# Antibody variants against a bacterial GrpB family protein

The target is a bacterial GrpB family protein: MLSYDSFGPSRPVVLVPYRAAWREEFAELAQRIRAVVGPAVTRIDHIGSTAVPGLRAKDVIDVQLTVPELPAAATRLQPLWAAGFQQGRSWQYDVYHPLPADSPELRKLYMREPAGERRVHMHIREAGRFNARYALLFRDYLRANAPARAEYELLKRRAAGLFPASIDGYLYLKEPVFHLVYQAAALWAEQVSWQLPPADA

The starting antibody Fv, with its heavy chain (HC) and light chain (LC) each numbered sequentially: VH: EVQLQQSGGELAKPGASVKMSCKSSGYIDPLSFFHWAKQAAGAGLEWIGYINPASGSTAYNAAFKGKATLAADKSSSTAYMAAAALTSEDSAVYYCARDRDTKIAYWGQGTTLTVSS VL: DVLMTQAPLTLPVSLGDQASISCRSSQAISDEDGDNSLEWYLQKPGQSPALLIYKISERLSGVPDRFSGSGSGTDFTLKISRVEAEDLGVYYCFQDSFGQATFGGGTKLEIK

Predicted structure:
Amino acid sequence: MLSYDSFGPSRPVVLVPYRAAWREEFAELAQRIRAVVGPAVTRIDHIGSTAVPGLRAKDVIDVQLTVPELPAAATRLQPLWAAGFQQGRSWQYDVYHPLPADSPELRKLYMREPAGERRVHMHIREAGRFNARYALLFRDYLRANAPARAEYELLKRRAAGLFPASIDGYLYLKEPVFHLVYQAAALWAEQVSWQLPPADA
Amino acid sequence: EVQLQQSGGELAKPGASVKMSCKSSGYIDPLSFFHWAKQAAGAGLEWIGYINPASGSTAYNAAFKGKATLAADKSSSTAYMAAAALTSEDSAVYYCARDRDTKIAYWGQGTTLTVSS
Amino acid sequence: DVLMTQAPLTLPVSLGDQASISCRSSQAISDEDGDNSLEWYLQKPGQSPALLIYKISERLSGVPDRFSGSGSGTDFTLKISRVEAEDLGVYYCFQDSFGQATFGGGTKLEIK
């Protein structure tokens, strides 16, 4: 069983108040990505905490690139690698405990910003899969539900307080909360007849 | 079950080039990578680099940039490592490996390269 | 480049002993960056390397539970609760940060 003292120093956790500039930073990033990949990507969406106005977050822009078929993306998105975006072998699947770890519904590609540029987490997911819908629904729920947003922020602040020098400890505490919030988001989606929104880009 | 079969041992003279292969069989995740490592006699493992066979994307250990060139043939599920301007310091066993789901769990048997005058 | 330093270089044991092998990185290793955090390999004499532990503490299927990995940041440990003859060989830690990967120098586990 892991505990708070199972995590030594690693990357510090820095949470900052919501910054309106994140919206503009996403828009510039999305334009740059679209110019490079063209129609190979059907959607470019701002996701994660920086896409939720009023939510304290790490200063990281999370971006979802939606593609028609993920196996083809490894070839069709080669211009992103040529433009300096970095791909590693980690994070080939999202984590969602109710599904098998190797479920096709969780498969993704993961990329980072070019060396020396601002931190960006790029998730490339297949249209129609659980993980692609999950990210947008989670975002929209937190946008719509101020009490849930406030509790989620409080959890993040407490996790950062317990693991100020260890991003790994912070993420360890935060991960199951994603799944808990998603259960509420799924009920909300039925209640309001939520539909996949128009793409941000 | 994924298996990796590497090409046979090589004997080379200083200054020559070599190209060795690594063929995988069994189910192949098109998003998995081939990795290469070097082990000189009596020494530890050194990572050389990897290649994504679907995209051609590569990464190299700085020590092997300019020495090693990685290539892959998706249709035959085969990865290649070429090394040029060989010296006696290039004599080693060269391993290929393949990751699956973030784990580098599949290793070939190794290819022995001997560089002698 | 991330330097991986292992200690000890040679670890003599008797069968049944607990063994502990340390690995220290020159830079913090974090899963948040999309890195493969830390892995442990065993290379038995005359054999190819074999993966034991990935993501610091996750045992590969089929690896006995006497093997455990732990650590975070720059300091990592592989423990063997009771050494068996099949555990003898050289242990390597390994990290991978977007293809800038590094093995440690190795720790030889051998009989006293």

Every structure and every effect on binding here comes from computation, and none from experiment.

## The CDR-H3 loop and the target's 89–93 stretch

Were the binder to take on HC D101E/LC E39R, the predicted result would be a large loss of binding. In the starting design, our parent for now, HC D101 in CDR-H3 rests on target Y93, and LC E39 forms a salt bridge with target R89. The variant has no reliable pose, so we cannot read its contacts. Facing an arginine with another arginine is a plausible source of repulsion, but the two swaps come together and we cannot divide the blame.

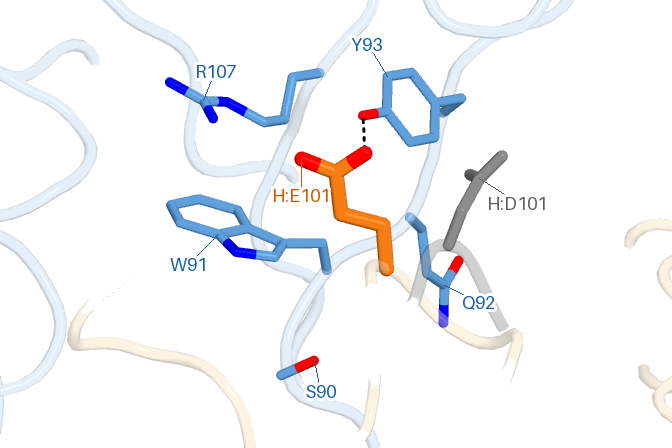
HC D101E beside target S90, W91, Q92, Y93 and R107, with the old side chain in gray, the new one in orange and target residues in blue. In every panel, a dashed line is a polar contact in that particular model; the text follows the consensus of the predictions, so the two can differ.

The HC D29E/D101S variant's engagement with the target likely fades. The serine at HC 101 still lies against target Y93. In CDR-H1, however, HC D29 has a salt bridge to target R107, which the longer glutamate gives up to lie against target W91. Keeping a charge evidently does not guarantee keeping its partner, though either swap could be responsible for the decline.

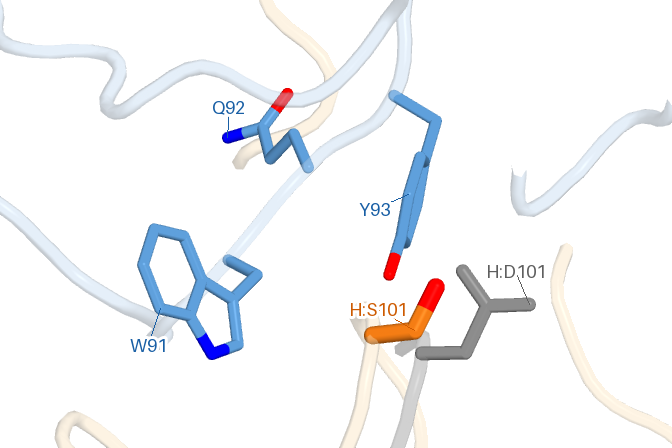
HC D101S with target W91, Q92 and Y93.

Under HC T102N, the interface is predicted to become stronger. The threonine makes a backbone hydrogen bond to target R89 and touches target S90. Asparagine keeps that bond, packs against R89 and adds a backbone-to-backbone hydrogen bond with target W91. Nearby, HC D99 gains hydrogen bonding to S90, although a few contacts elsewhere drop away. Removing threonine's branch next to the backbone may let CDR-H3 fit this target loop more closely. This variant becomes the parent.

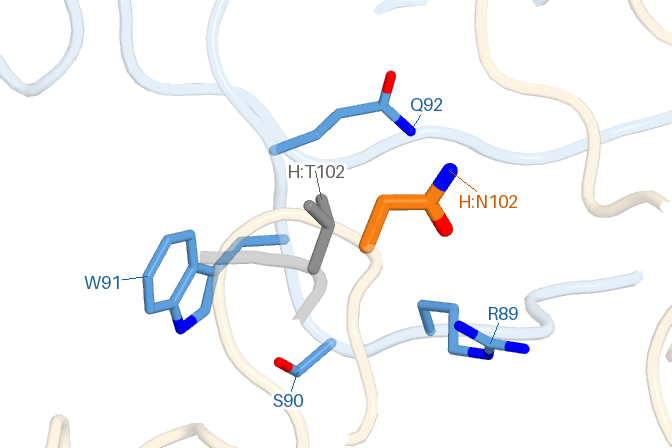
HC T102N with target R89, S90, W91 and Q92.

Were the binder to adopt HC D99Y, we would expect a loss of binding. The aspartate lies against target R89 and hydrogen bonds to both the backbone and the side chain of target S90. Tyrosine touches both residues but makes none of those bonds. The whole pose shifts, and HC D29 parts from target R107. The ring is probably too bulky for a place that suits a short hydrogen bond acceptor.

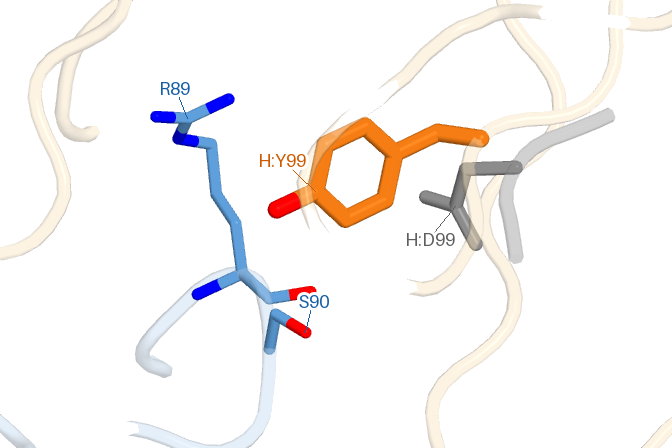
HC D99Y with target R89 and S90, the old binder laid onto the new pose.

## Aromatic contacts on both sides of the interface

The LC F98G variant's engagement with the target is predicted to fall sharply. Look at what this CDR-L3 phenylalanine covers: target Q86, Q87 and G88 in the loop, plus Y110 and R112 on a strand. Glycine only grazes G88. With a single swap we can assign the loss to this position, most likely because the ring's broad packing surface is gone.

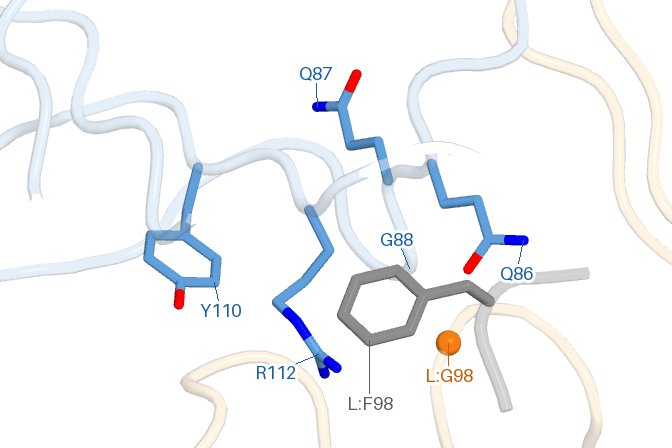
LC F98G with target Q86, Q87, G88, Y110 and R112.

Under HC D101V, the modelled interface becomes weaker. In this parent, the aspartate touches both target W91 and target Y93, whereas valine reaches only Y93. You might expect a greasy side chain to suit aromatic neighbours, but shape seems to count for more. Valine's branch may keep it from settling against the tryptophan.

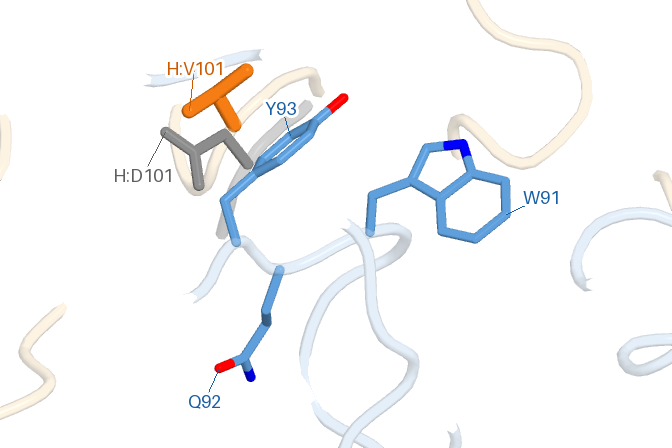
HC D101V with target W91, Q92 and Y93.

Give the binder HC F33Y, and the predicted result is a loss of binding. This CDR-H1 phenylalanine packs against target W81, Q87, R89 and S90. Tyrosine hydrogen bonds to Q87 and stays on R89, but loses W81 and S90, and several salt bridges elsewhere disappear. Accommodating the hydroxyl probably moves the ring, at a cost that the new bond does not repay.

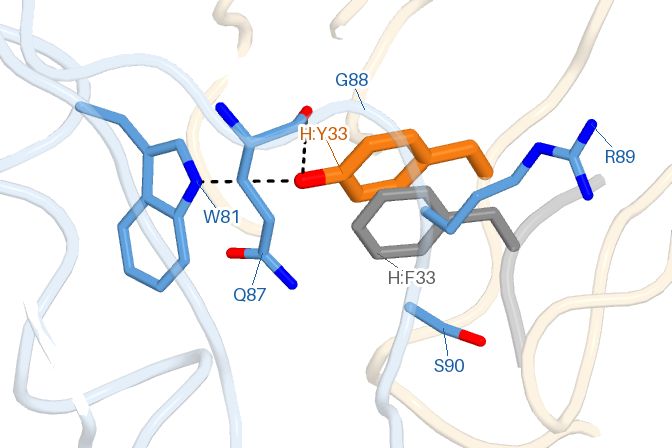
HC F33Y with target W81, Q87, G88, R89 and S90.

## The heavy chain beside the target's A74 helix

The HC S32N/A54S variant's engagement with the target likely weakens. HC S32 only brushes target S90 and W91, and asparagine gains a hydrogen bond to S90. Meanwhile HC A54, in CDR-H2, sits against target A74 and makes a backbone hydrogen bond to target T75, and serine leaves both contacts marginal. Loosening this hold on the helix may outweigh the new bond, but neither swap is tested alone.

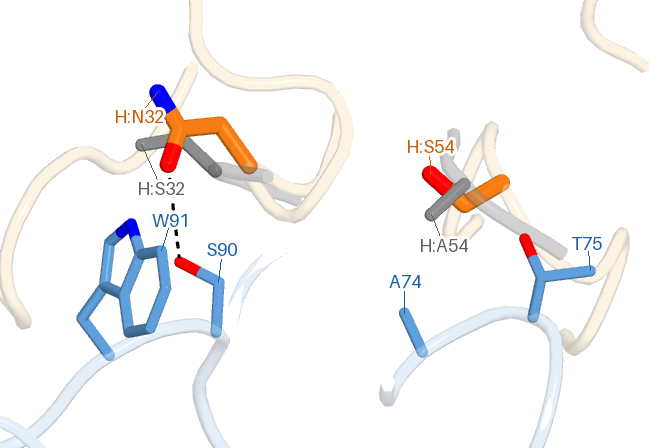
HC S32N/A54S with target A74, T75, S90 and W91.

## CDR-L1 and the target's basic patch

Under LC D35N/I56L, the interface is predicted to be neither stronger nor weaker. LC D35 hydrogen bonds to target Y110 and forms salt bridges with target R112 and R119, while asparagine merely skims target Q92. LC I56 has a faint contact with target D168, and leucine has no lasting one. LC E32 finds new hydrogen bonds to target K58 and H121, but further salt bridges are lost, including that of HC D29 to target R107. The contacts do not readily explain so little change. We keep the same parent.

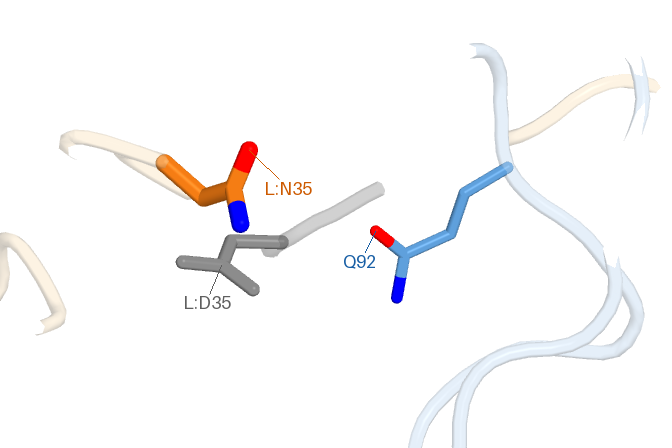
LC D35N with target Q92, the old binder laid onto the new pose.

Were the binder to take on HC D101A/LC E32D, the predicted result would be a large improvement in binding. Alanine at HC 101 keeps contact with both target W91 and Y93, without holding a charge against their rings. LC E32 forms salt bridges with target R11, K58 and R119 and touches target L171. The shorter aspartate keeps R119 and trades the rest for a salt bridge to target R112, a hydrogen bond to target H121 and a backbone hydrogen bond to K58.

So the acid may be better seated among the target's strand residues, and the small alanine may suit the aromatic pair. Neither swap is isolated, so the credit stays with the combination. Both carry forward, with HC T102N, into the new parent.

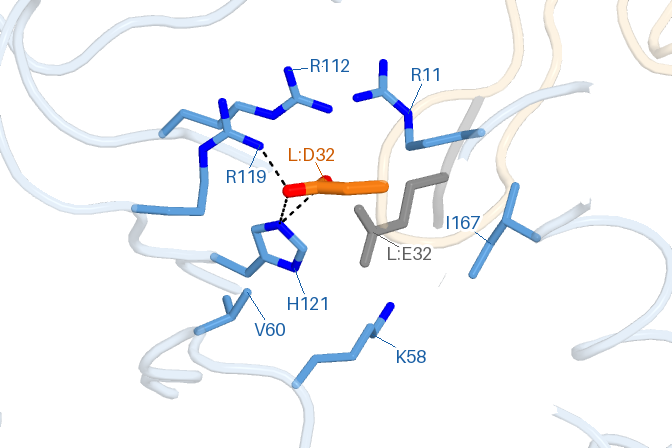
LC E32D with target R11, K58, V60, R112, R119, H121 and I167.

## Around target W91 and the neighbouring helix

The HC D29E/L31P variant's engagement with the target likely fades a great deal. HC D29 touches target W91 and pairs with target R107. Glutamate again misses that salt bridge, and this time hardly reaches W91. HC L31 spans target P71, A74, W91 and L109, while proline keeps the last two and picks up target S90 but lets go of the helix residues. Proline also restricts the backbone, so a reshaped CDR-H1 could contribute, alongside the lost charge pair.

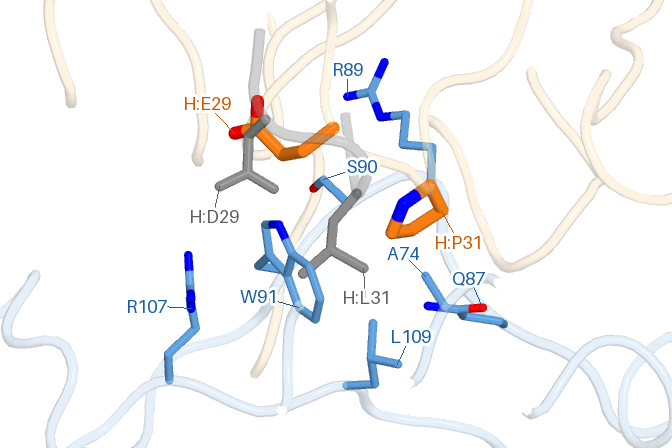
HC D29E/L31P with target A74, Q87, R89, S90, W91, R107 and L109.

Under HC A101V/LC L60D, the interface is expected to become much weaker. LC 60 has no persistent target contact as either leucine or aspartate, though an indirect effect remains possible. At HC 101, valine again keeps target Y93 and loses target W91, and neighbouring HC R100 also comes off W91. That echoes the earlier valine variant and supports the inference that a branched side chain fits poorly here.

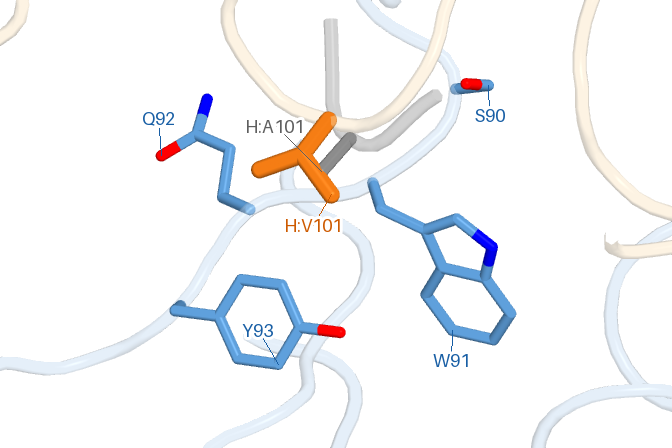
HC A101V with target S90, W91, Q92 and Y93.

With HC P30H/LC G34D, the predicted result is a large loss of binding. In the parent, HC P30 lightly touches target P71, and LC G34 lies at the edge of target I167, D168 and L171. No dependable pose emerges for the variant, so any explanation is tentative. Proline and glycine often set the shape of a loop, and the new aspartate might also be repelled by target D168.

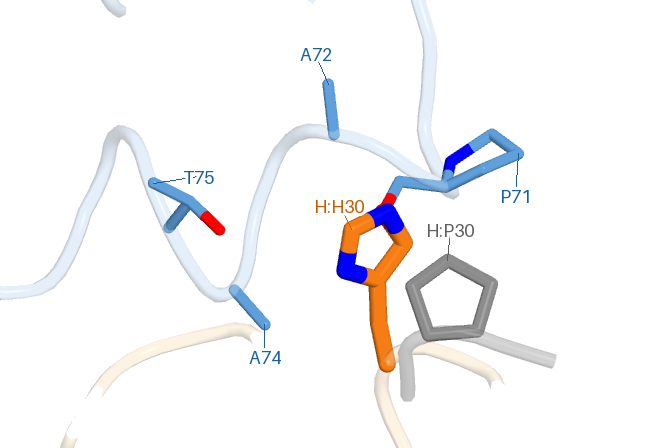
HC P30H with target P71, A72, A74 and T75.

The HC L31I/Y50N variant's engagement with the target likely diminishes. Isoleucine at HC 31 keeps target A74 and W91 but loses leucine's reach to target P71 and L109. In CDR-H2, HC Y50 hydrogen bonds to the backbone of target Q87 and rests on target G88, whereas asparagine retains only a glancing contact with G88. CDR-H3 also loses packing against target R89 and W91. Both swaps thin the interface, and either could account for the result.

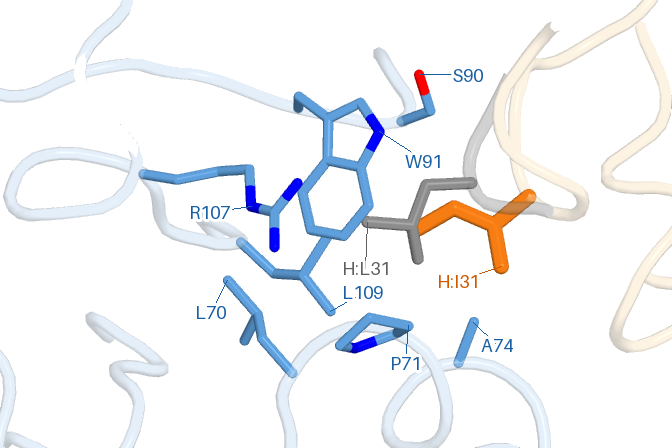
HC L31I with target L70, P71, A74, S90, W91, R107 and L109.

## What this target asks of a binder

The best design overall carries HC D101A/T102N and LC E32D, and it is predicted to bind far better than the start, with a confidently modelled interface.

Its sequence is: VH: EVQLQQSGGELAKPGASVKMSCKSSGYIDPLSFFHWAKQAAGAGLEWIGYINPASGSTAYNAAFKGKATLAADKSSSTAYMAAAALTSEDSAVYYCARDRANKIAYWGQGTTLTVSS VL: DVLMTQAPLTLPVSLGDQASISCRSSQAISDDDGDNSLEWYLQKPGQSPALLIYKISERLSGVPDRFSGSGSGTDFTLKISRVEAEDLGVYYCFQDSFGQATFGGGTKLEIK

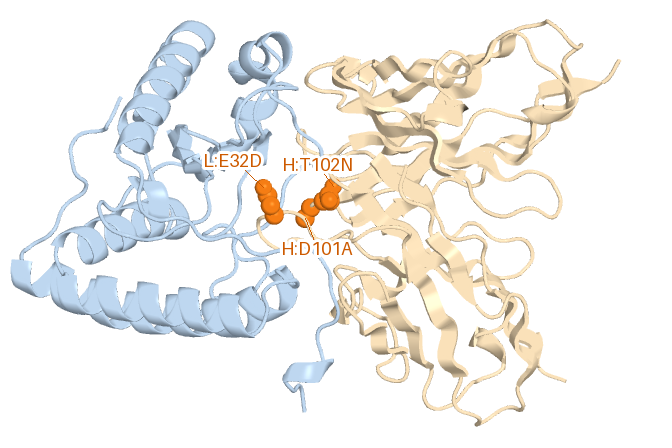
The whole final complex, with the target in pale blue, the binder in pale orange and the side chains that differ from the start as orange spheres.

The predictions favor a close fit along the target's loop from Q86 to Y93. CDR-H3 does this with compact side chains: aspartate at HC 99 to hydrogen bond with target S90, asparagine at HC 102 against target R89 and S90, and alanine at HC 101 against target W91 and Y93. The evidence for that alanine comes paired with LC E32D.

Around this stretch, the predictions favor broad packing. Phenylalanine at LC 98 covers target Q86 to G88, Y110 and R112, and phenylalanine does better than tyrosine at HC 33. With support only from paired swaps, they also favor keeping HC Y50 at the target Q87 backbone, HC A54 on target A74, and HC L31 reaching from that helix to target W91 and L109.

For the target's basic residues, the favored design uses short acids: LC D32 at target R112 and R119, LC D31 at target R89 and R112, and HC D29 at target R107. Not every salt bridge appears essential, since the variant carrying LC D35N loses several with little predicted change.

The clearest things to avoid, on these predictions, are stripping the ring from LC 98, tyrosine at HC 99 or HC 33, and valine at HC 101. Glutamate at HC 29, proline at HC 31, arginine at LC 39 and replacing HC P30 or LC G34 also warrant caution, although each appears only alongside another swap.